# Mutations in a nanobody against the protease Prp

The target was the ribosomal processing cysteine protease Prp from Spirochaetaceae.

Target sequence: MVRASIAAESDGCVRRVEIRGHAGMLQSGGDPVCAAVSVLAKAYALTLTEHPEHRVTGRIDRPGEFLLEIESIGDRGHAQAAGRVLLNGLESIQADQPDHAVIEIVNYTLGK

Starting nanobody, numbered sequentially: QVQLVESGGGLVQAGGSLRLSCAASGRTDDIVYMGWFRQAPGKERDIVAAITKRGGTTYYADSVKGRFTISRDNAKNTVYLQMNSLKPEDTAVYYCNAKSLDLDTLLPYDSWGQGTQVTVSS

This is the structural model for those sequences.
Amino acid sequence: MVRASIAAESDGCVRRVEIRGHAGMLQSGGDPVCAAVSVLAKAYALTLTEHPEHRVTGRIDRPGEFLLEIESIGDRGHAQAAGRVLLNGLESIQADQPDHAVIEIVNYTLGK
Amino acid sequence: QVQLVESGGGLVQAGGSLRLSCAASGRTDDIVYMGWFRQAPGKERDIVAAITKRGGTTYYADSVKGRFTISRDNAKNTVYLQMNSLKPEDTAVYYCNAKSLDLDTLLPYDSWGQGTQVTVSS
Repeated sequence: MVRASIAAESDGCVRRVEIRGHAGMLQSGGDPVCAAVSVLAKAYALTLTEHPEHRVTGRIDRPGEFLLEIESIGDRGHAQAAGRVLLNGLESIQADQPDHAVIEIVNYTLGK
Repeated sequence: QVQLVESGGGLVQAGGSLRLSCAASGRTDDIVYMGWFRQAPGKERDIVAAITKRGGTTYYADSVKGRFTISRDNAKNTVYLQMNSLKPEDTAVYYCNAKSLDLDTLLPYDSWGQGTQVTVSS
């Protein structure tokens, strides 16, 4: 079971992505859901990280847990587009494989 | 990790020019962009310019647009900052930066040079 928690602002800008239950982000051994989530997470992380106007951080708290945060959004249109692709991809995976993926979207409040 | 070596700073009169360079070594495949930040006394370190490793897309802070040009040589993993029409307010320590993404862990990280002083006298 892959679990994704997405915190977004009211305008659709994603501020935090947490993915759990994946056995290493890049080490999917033939599980289609893990492979799809891994590629999507990598593409999202790359897209955000390569844009110098955003301040992006990440950490791994323990094996199978990944956290990415956008601490400062420098280009809101870019962040909205990247976030929309991420959410559409994750929601499509959940729709196709509801027993293997759970996606939770919450409101992001600065300072929380 | 990524190691960065800067050169090219110094003292110059207002209206003058300087060219900074920064060479990267180590895990250079992780680099997604390179650029320059600067820190004036009593201020925070602020972005000046950046250029992406793929595509060569550039970013400039508003205060330097039209005066500074960032460029790179992919074969040498080196970026250059051409600083023209320098003003006293450009006086700062300039740091080379590489923003990287570890493609095994998906963790972004920064690497920094030692800094080079740029002083613009009036």

All structures and effects described here were computed, and none was measured by experiment.

## Round 1: V32I and T52L

With V32I in CDR1 and T52L in CDR2, predicted binding held steady. I32 lay against target T49 and E50, as valine had. L52 kept threonine's faint contact with target E50 and also grazed P52. Neither mutation was retained.

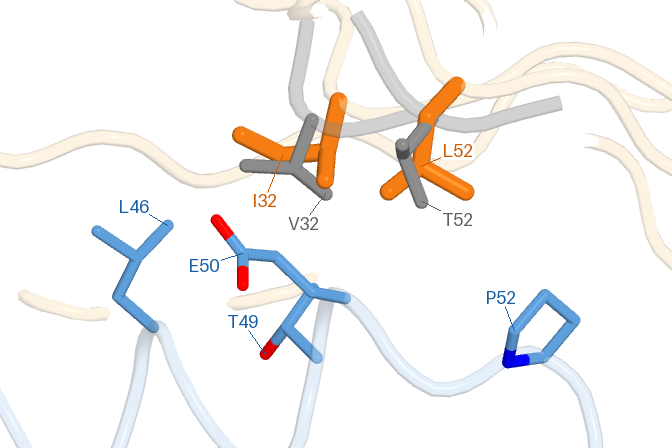
V32I and T52L near target L46, T49, E50 and P52, with old side chains gray, new ones orange and target residues blue. Here and below, any dashes link polar atoms that lie close in one sampled model; the discussion ignores those that don't recur across predictions.

## Round 2: L101M

Predicted binding under L101M, in CDR3, was preserved. Leucine rested on A45 and L46 of the target helix, and methionine covered both while also reaching T49. Either long nonpolar chain appeared to suit this patch, and leucine stayed.

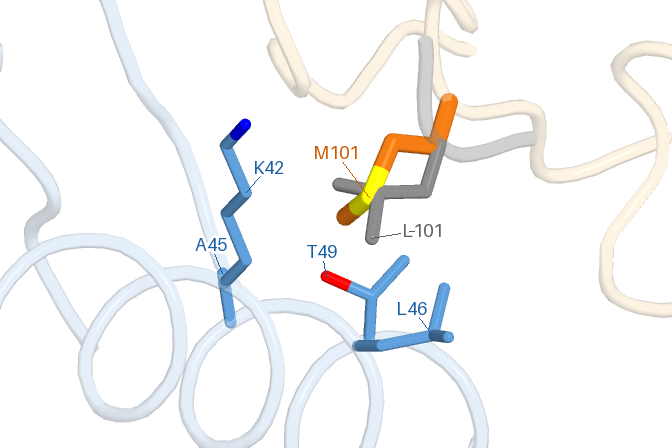
L101M with target K42, A45, L46 and T49.

## Round 3: Y59F

Y59F, in CDR2, probably made no real difference to predicted affinity. The ring's contact moved from E53 to P52 within the same target loop, suggesting that the hydroxyl was dispensable. Tyrosine was kept.

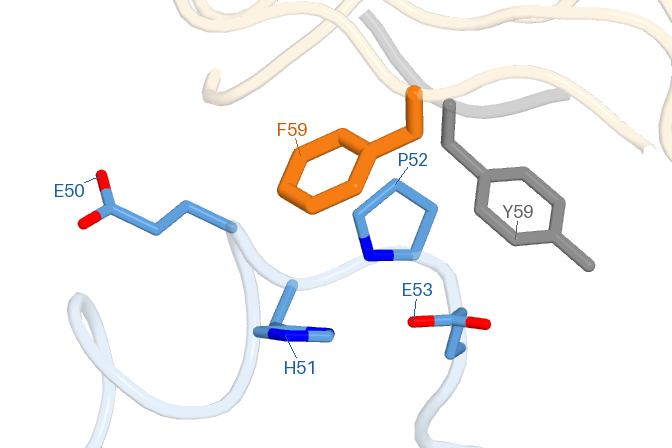
Y59F with target E50, H51, P52 and E53.

## Round 4: L103V

Introducing L103V into CDR3 left the modelled grip on the target unchanged. Leucine had leaned on target K42, whereas the shorter valine found no consistent partner. That contact apparently mattered little, and the working design stood.

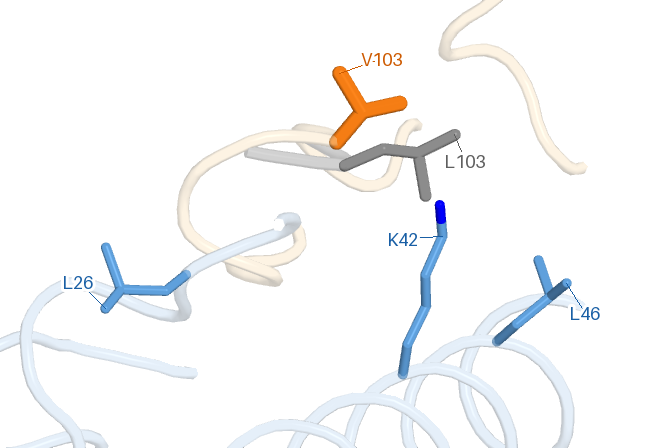
L103V with target L26, K42 and L46.

## Round 5: L107Y

With L107Y in CDR3, computed binding stayed level. Leucine had met target G58, R59, I60 and F66, while tyrosine only brushed G58. New contacts elsewhere, including binder L103 with target L46, may have compensated. The mutation was dropped.

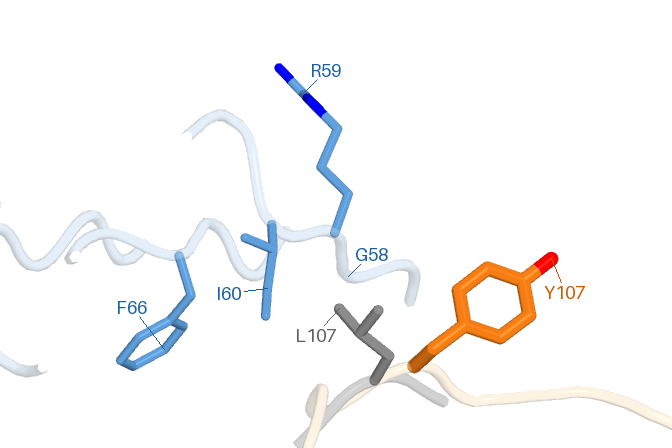
L107Y with target G58, R59, I60 and F66.

## Round 6: V32F

Predicted binding under V32F was severely impaired. Valine had sat against target T49 and E50, but with phenylalanine the complex could not be modelled reliably. The ring may have been too bulky so close to the helix, and valine stayed.

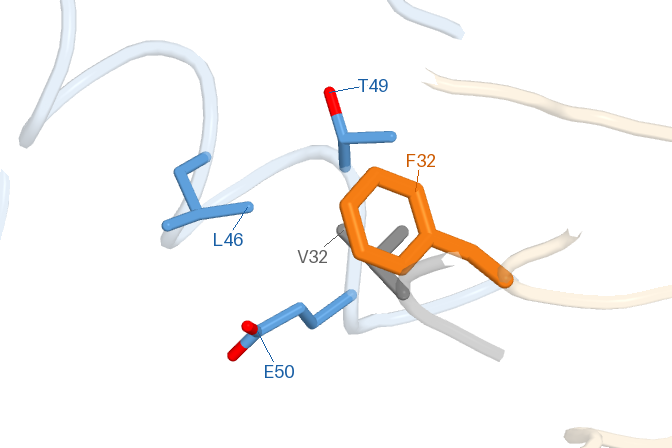
V32F with target L46, T49 and E50.

## Round 7: S100V

S100V, in CDR3, gave a gain in predicted affinity. Serine had grazed target T49, and valine made no lasting contact, so the benefit was presumably indirect, perhaps through the shape of the loop. Binder T52 now met target E50, and binder Y59 met target H51 and P52, although binder L106 and L107 each lost a contact. This became the working design.

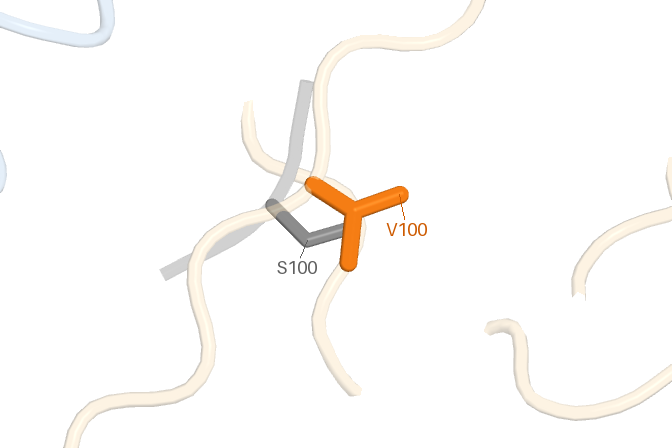
S100V, with no target residue close enough to be drawn.

## Round 8: Y59S and L107W

Adding Y59S and L107W to the working design greatly loosened its predicted grip. Serine gave up tyrosine's hold on target H51 and P52, barely reaching the latter. Tryptophan lay against target G58 and R59, where leucine had by now only skimmed G58. Losing the ring at binder position 59 was a plausible cause, but the two effects could not be separated. Both mutations were discarded.

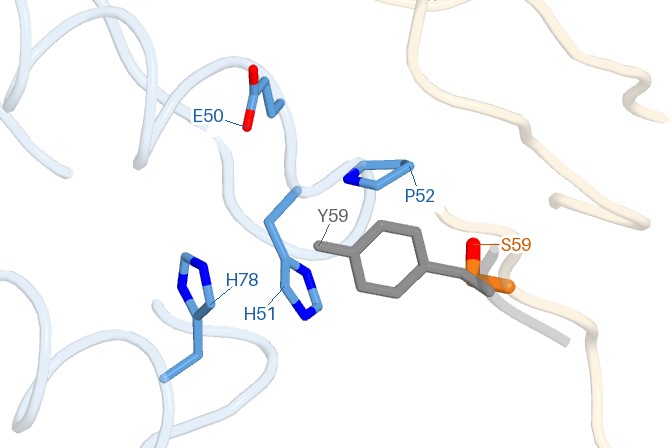
Y59S with target E50, H51, P52 and H78.

## Round 9: V32I

With V32I alone on the S100V design, predicted binding weakened sharply. Valine's contacts with target T49 and E50 gave way to a complex with no dependable placement. Isoleucine had been tolerated in round 1, so its effect seemed to depend on the rest of the binder. It was not adopted.

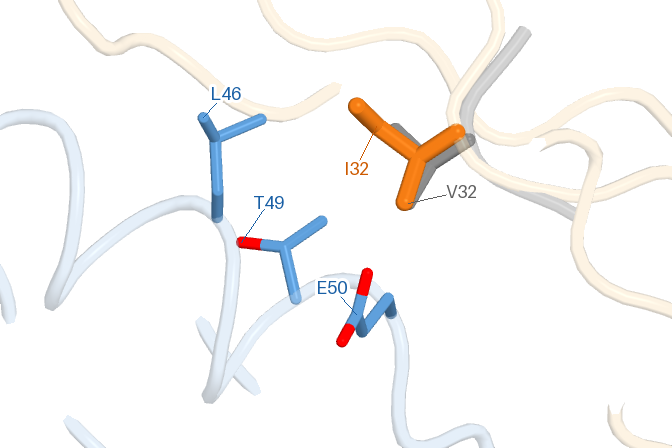
V32I with target L46, T49 and E50.

## Round 10: L101A

Modelled binding under L101A was strongly impaired. Leucine had spanned target A45, L46 and T49, and alanine held none of them. Given that methionine was tolerated, the position probably needed a nonpolar chain long enough to reach the helix. Leucine remained.

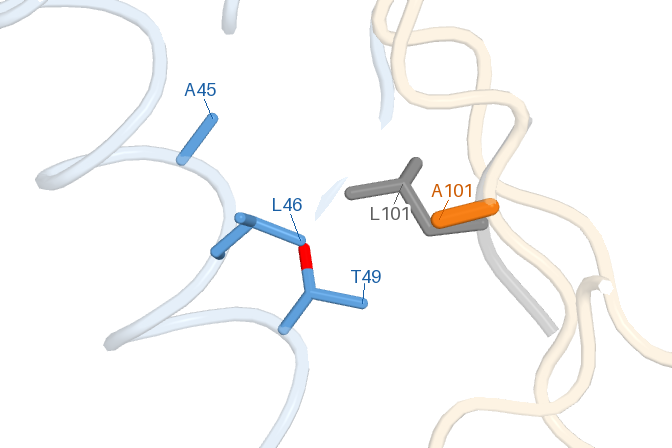
L101A with target A45, L46 and T49.

## Round 11: P108T

P108T, in CDR3, raised the predicted affinity. Proline had rested on target strand residue T57, whereas threonine only lightly touched target T49 and V56. These contacts did not explain the gain, though removing proline's backbone constraint may have helped the loop settle. The mutation joined S100V in the working design.

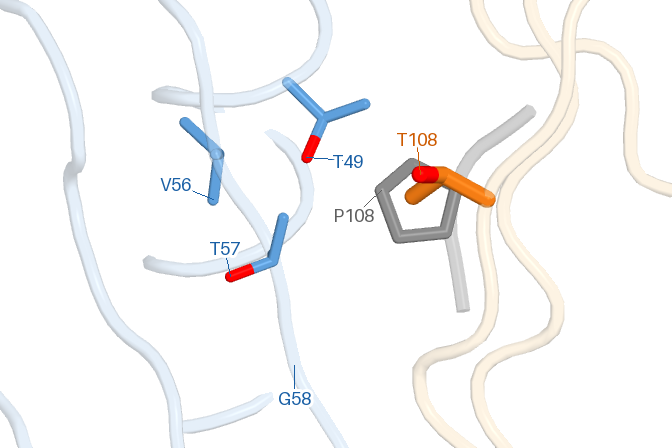
P108T with target T49, V56, T57 and G58.

## Round 12: V32I

Grafting V32I onto the updated working design markedly loosened its computed grip. Isoleucine reached target L46 and E50 as well as T49, valine's only partner here, while binder Y59 lost target H51. The extra methyl group may have shifted the binder unfavorably in this background. Valine was kept.

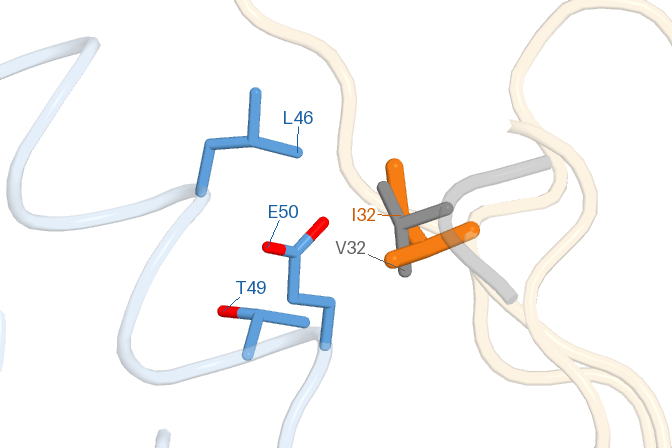
V32I with target L46, T49 and E50.

## Round 13: D104I

With D104I in CDR3, predicted binding weakened. Both residues only grazed target I60, so the contacts offered little explanation. Losing a negative charge near target K42 was one possible cause. Aspartate stayed.

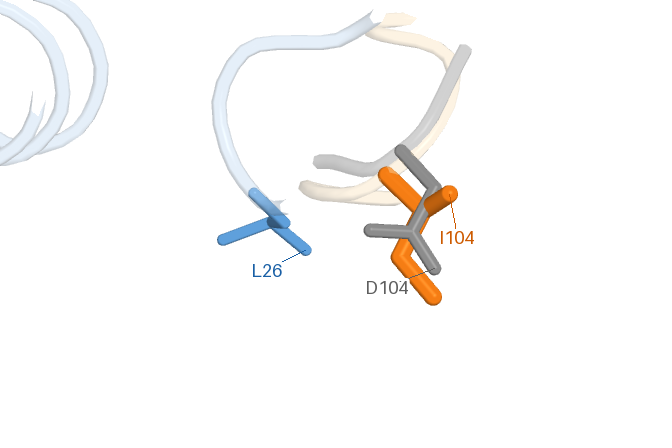
D104I with target L26.

## Round 14: Y59P

Predicted binding under Y59P was heavily impaired. Tyrosine had covered target H51 and P52, whereas proline just brushed E53, and binder L103 lost target L46. The result was consistent with a need for an aromatic ring here, although proline could also have distorted the binder's backbone. It was rejected.

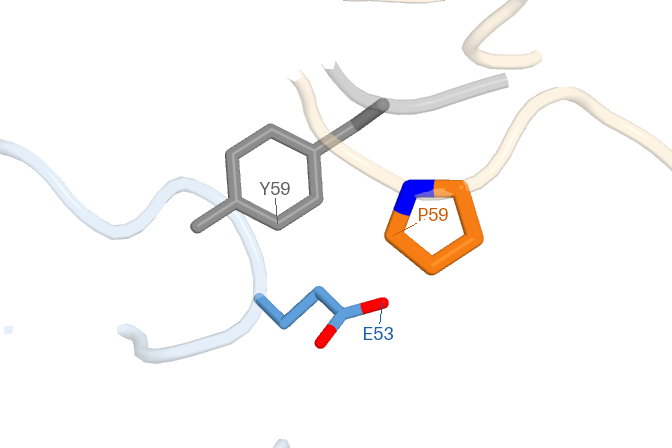
Y59P with target E53, the old binder laid onto the new pose.

## Round 15: L106W

L106W, in CDR3, brought a loss in predicted affinity. Leucine had fitted against target G58, R59 and F66. Tryptophan kept F66 but traded the other two for target I19, A41, L67 and L68. Its larger ring may have fitted poorly despite the wider nonpolar contact, and leucine was retained.

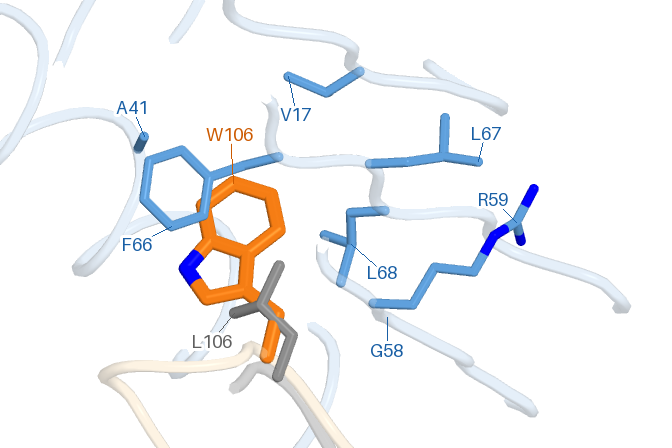
L106W with target V17, A41, G58, R59, F66, L67 and L68.

## Round 16: V32I and T108Q

Adding V32I and T108Q to the working design improved its predicted grip, and both were kept. Isoleucine again extended valine's contact with target T49 to L46 and E50. Glutamine replaced threonine's faint contacts with a hydrogen bond to the backbone of target V56.

This variant differed from that of round 12 only by T108Q, so glutamine made the difference when I32 was present, plausibly by anchoring CDR3 to the target strand. Whether I32 itself helped remained unknown, because T108Q was not tried with valine.

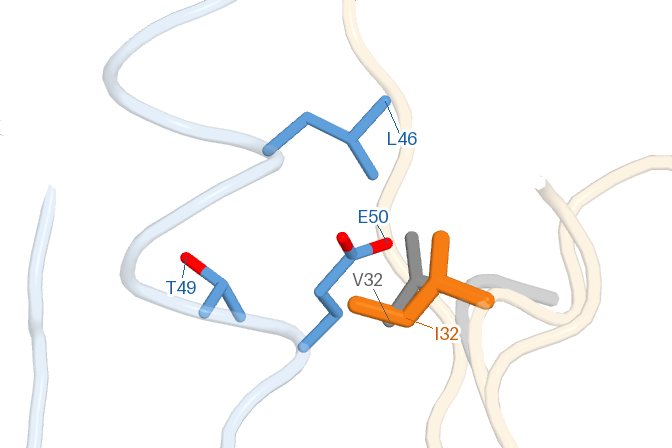
V32I with target L46, T49 and E50.

## The resulting design

The best design overall carried V32I, S100V and P108Q relative to the start. Its predicted binding was far better, and its interface was modelled with confidence.

Final sequence: QVQLVESGGGLVQAGGSLRLSCAASGRTDDIIYMGWFRQAPGKERDIVAAITKRGGTTYYADSVKGRFTISRDNAKNTVYLQMNSLKPEDTAVYYCNAKVLDLDTLLQYDSWGQGTQVTVSS

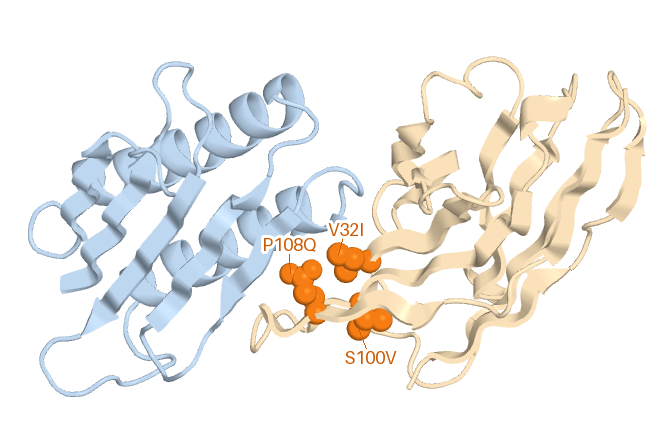
The final complex, with the target pale blue, the binder pale orange and side chains that differ from the start as orange spheres.

## What the predictions favor

The predictions favored a binder that covered three neighboring parts of Prp. On the helix bearing target L46, T49 and E50, binder position 101 needed a long nonpolar side chain, leucine or methionine. Binder position 32 suited a compact branched residue, with isoleucine accepted only alongside certain other mutations. On the loop at target H51 and P52, binder position 59 favored tyrosine or phenylalanine.

Around the target strands, the predictions preferred leucine at binder position 106, against target G58, R59, I60 and F66, and a hydrogen-bonding glutamine at binder position 108, facing the backbone of target V56. The final model also showed binder T105 hydrogen-bonded to target I60, backbone to backbone, and a salt bridge from binder D104 to target K42, which argued for keeping that acid. Valine was favored at binder position 100 without direct contact, while positions 103 and 107 tolerated some change.

The binder mutations to avoid, according to the predictions, were large aromatics at 32 or 106, alanine at 101, isoleucine at 104, and proline or possibly serine at 59. Additional contacts alone did not reliably improve predicted binding.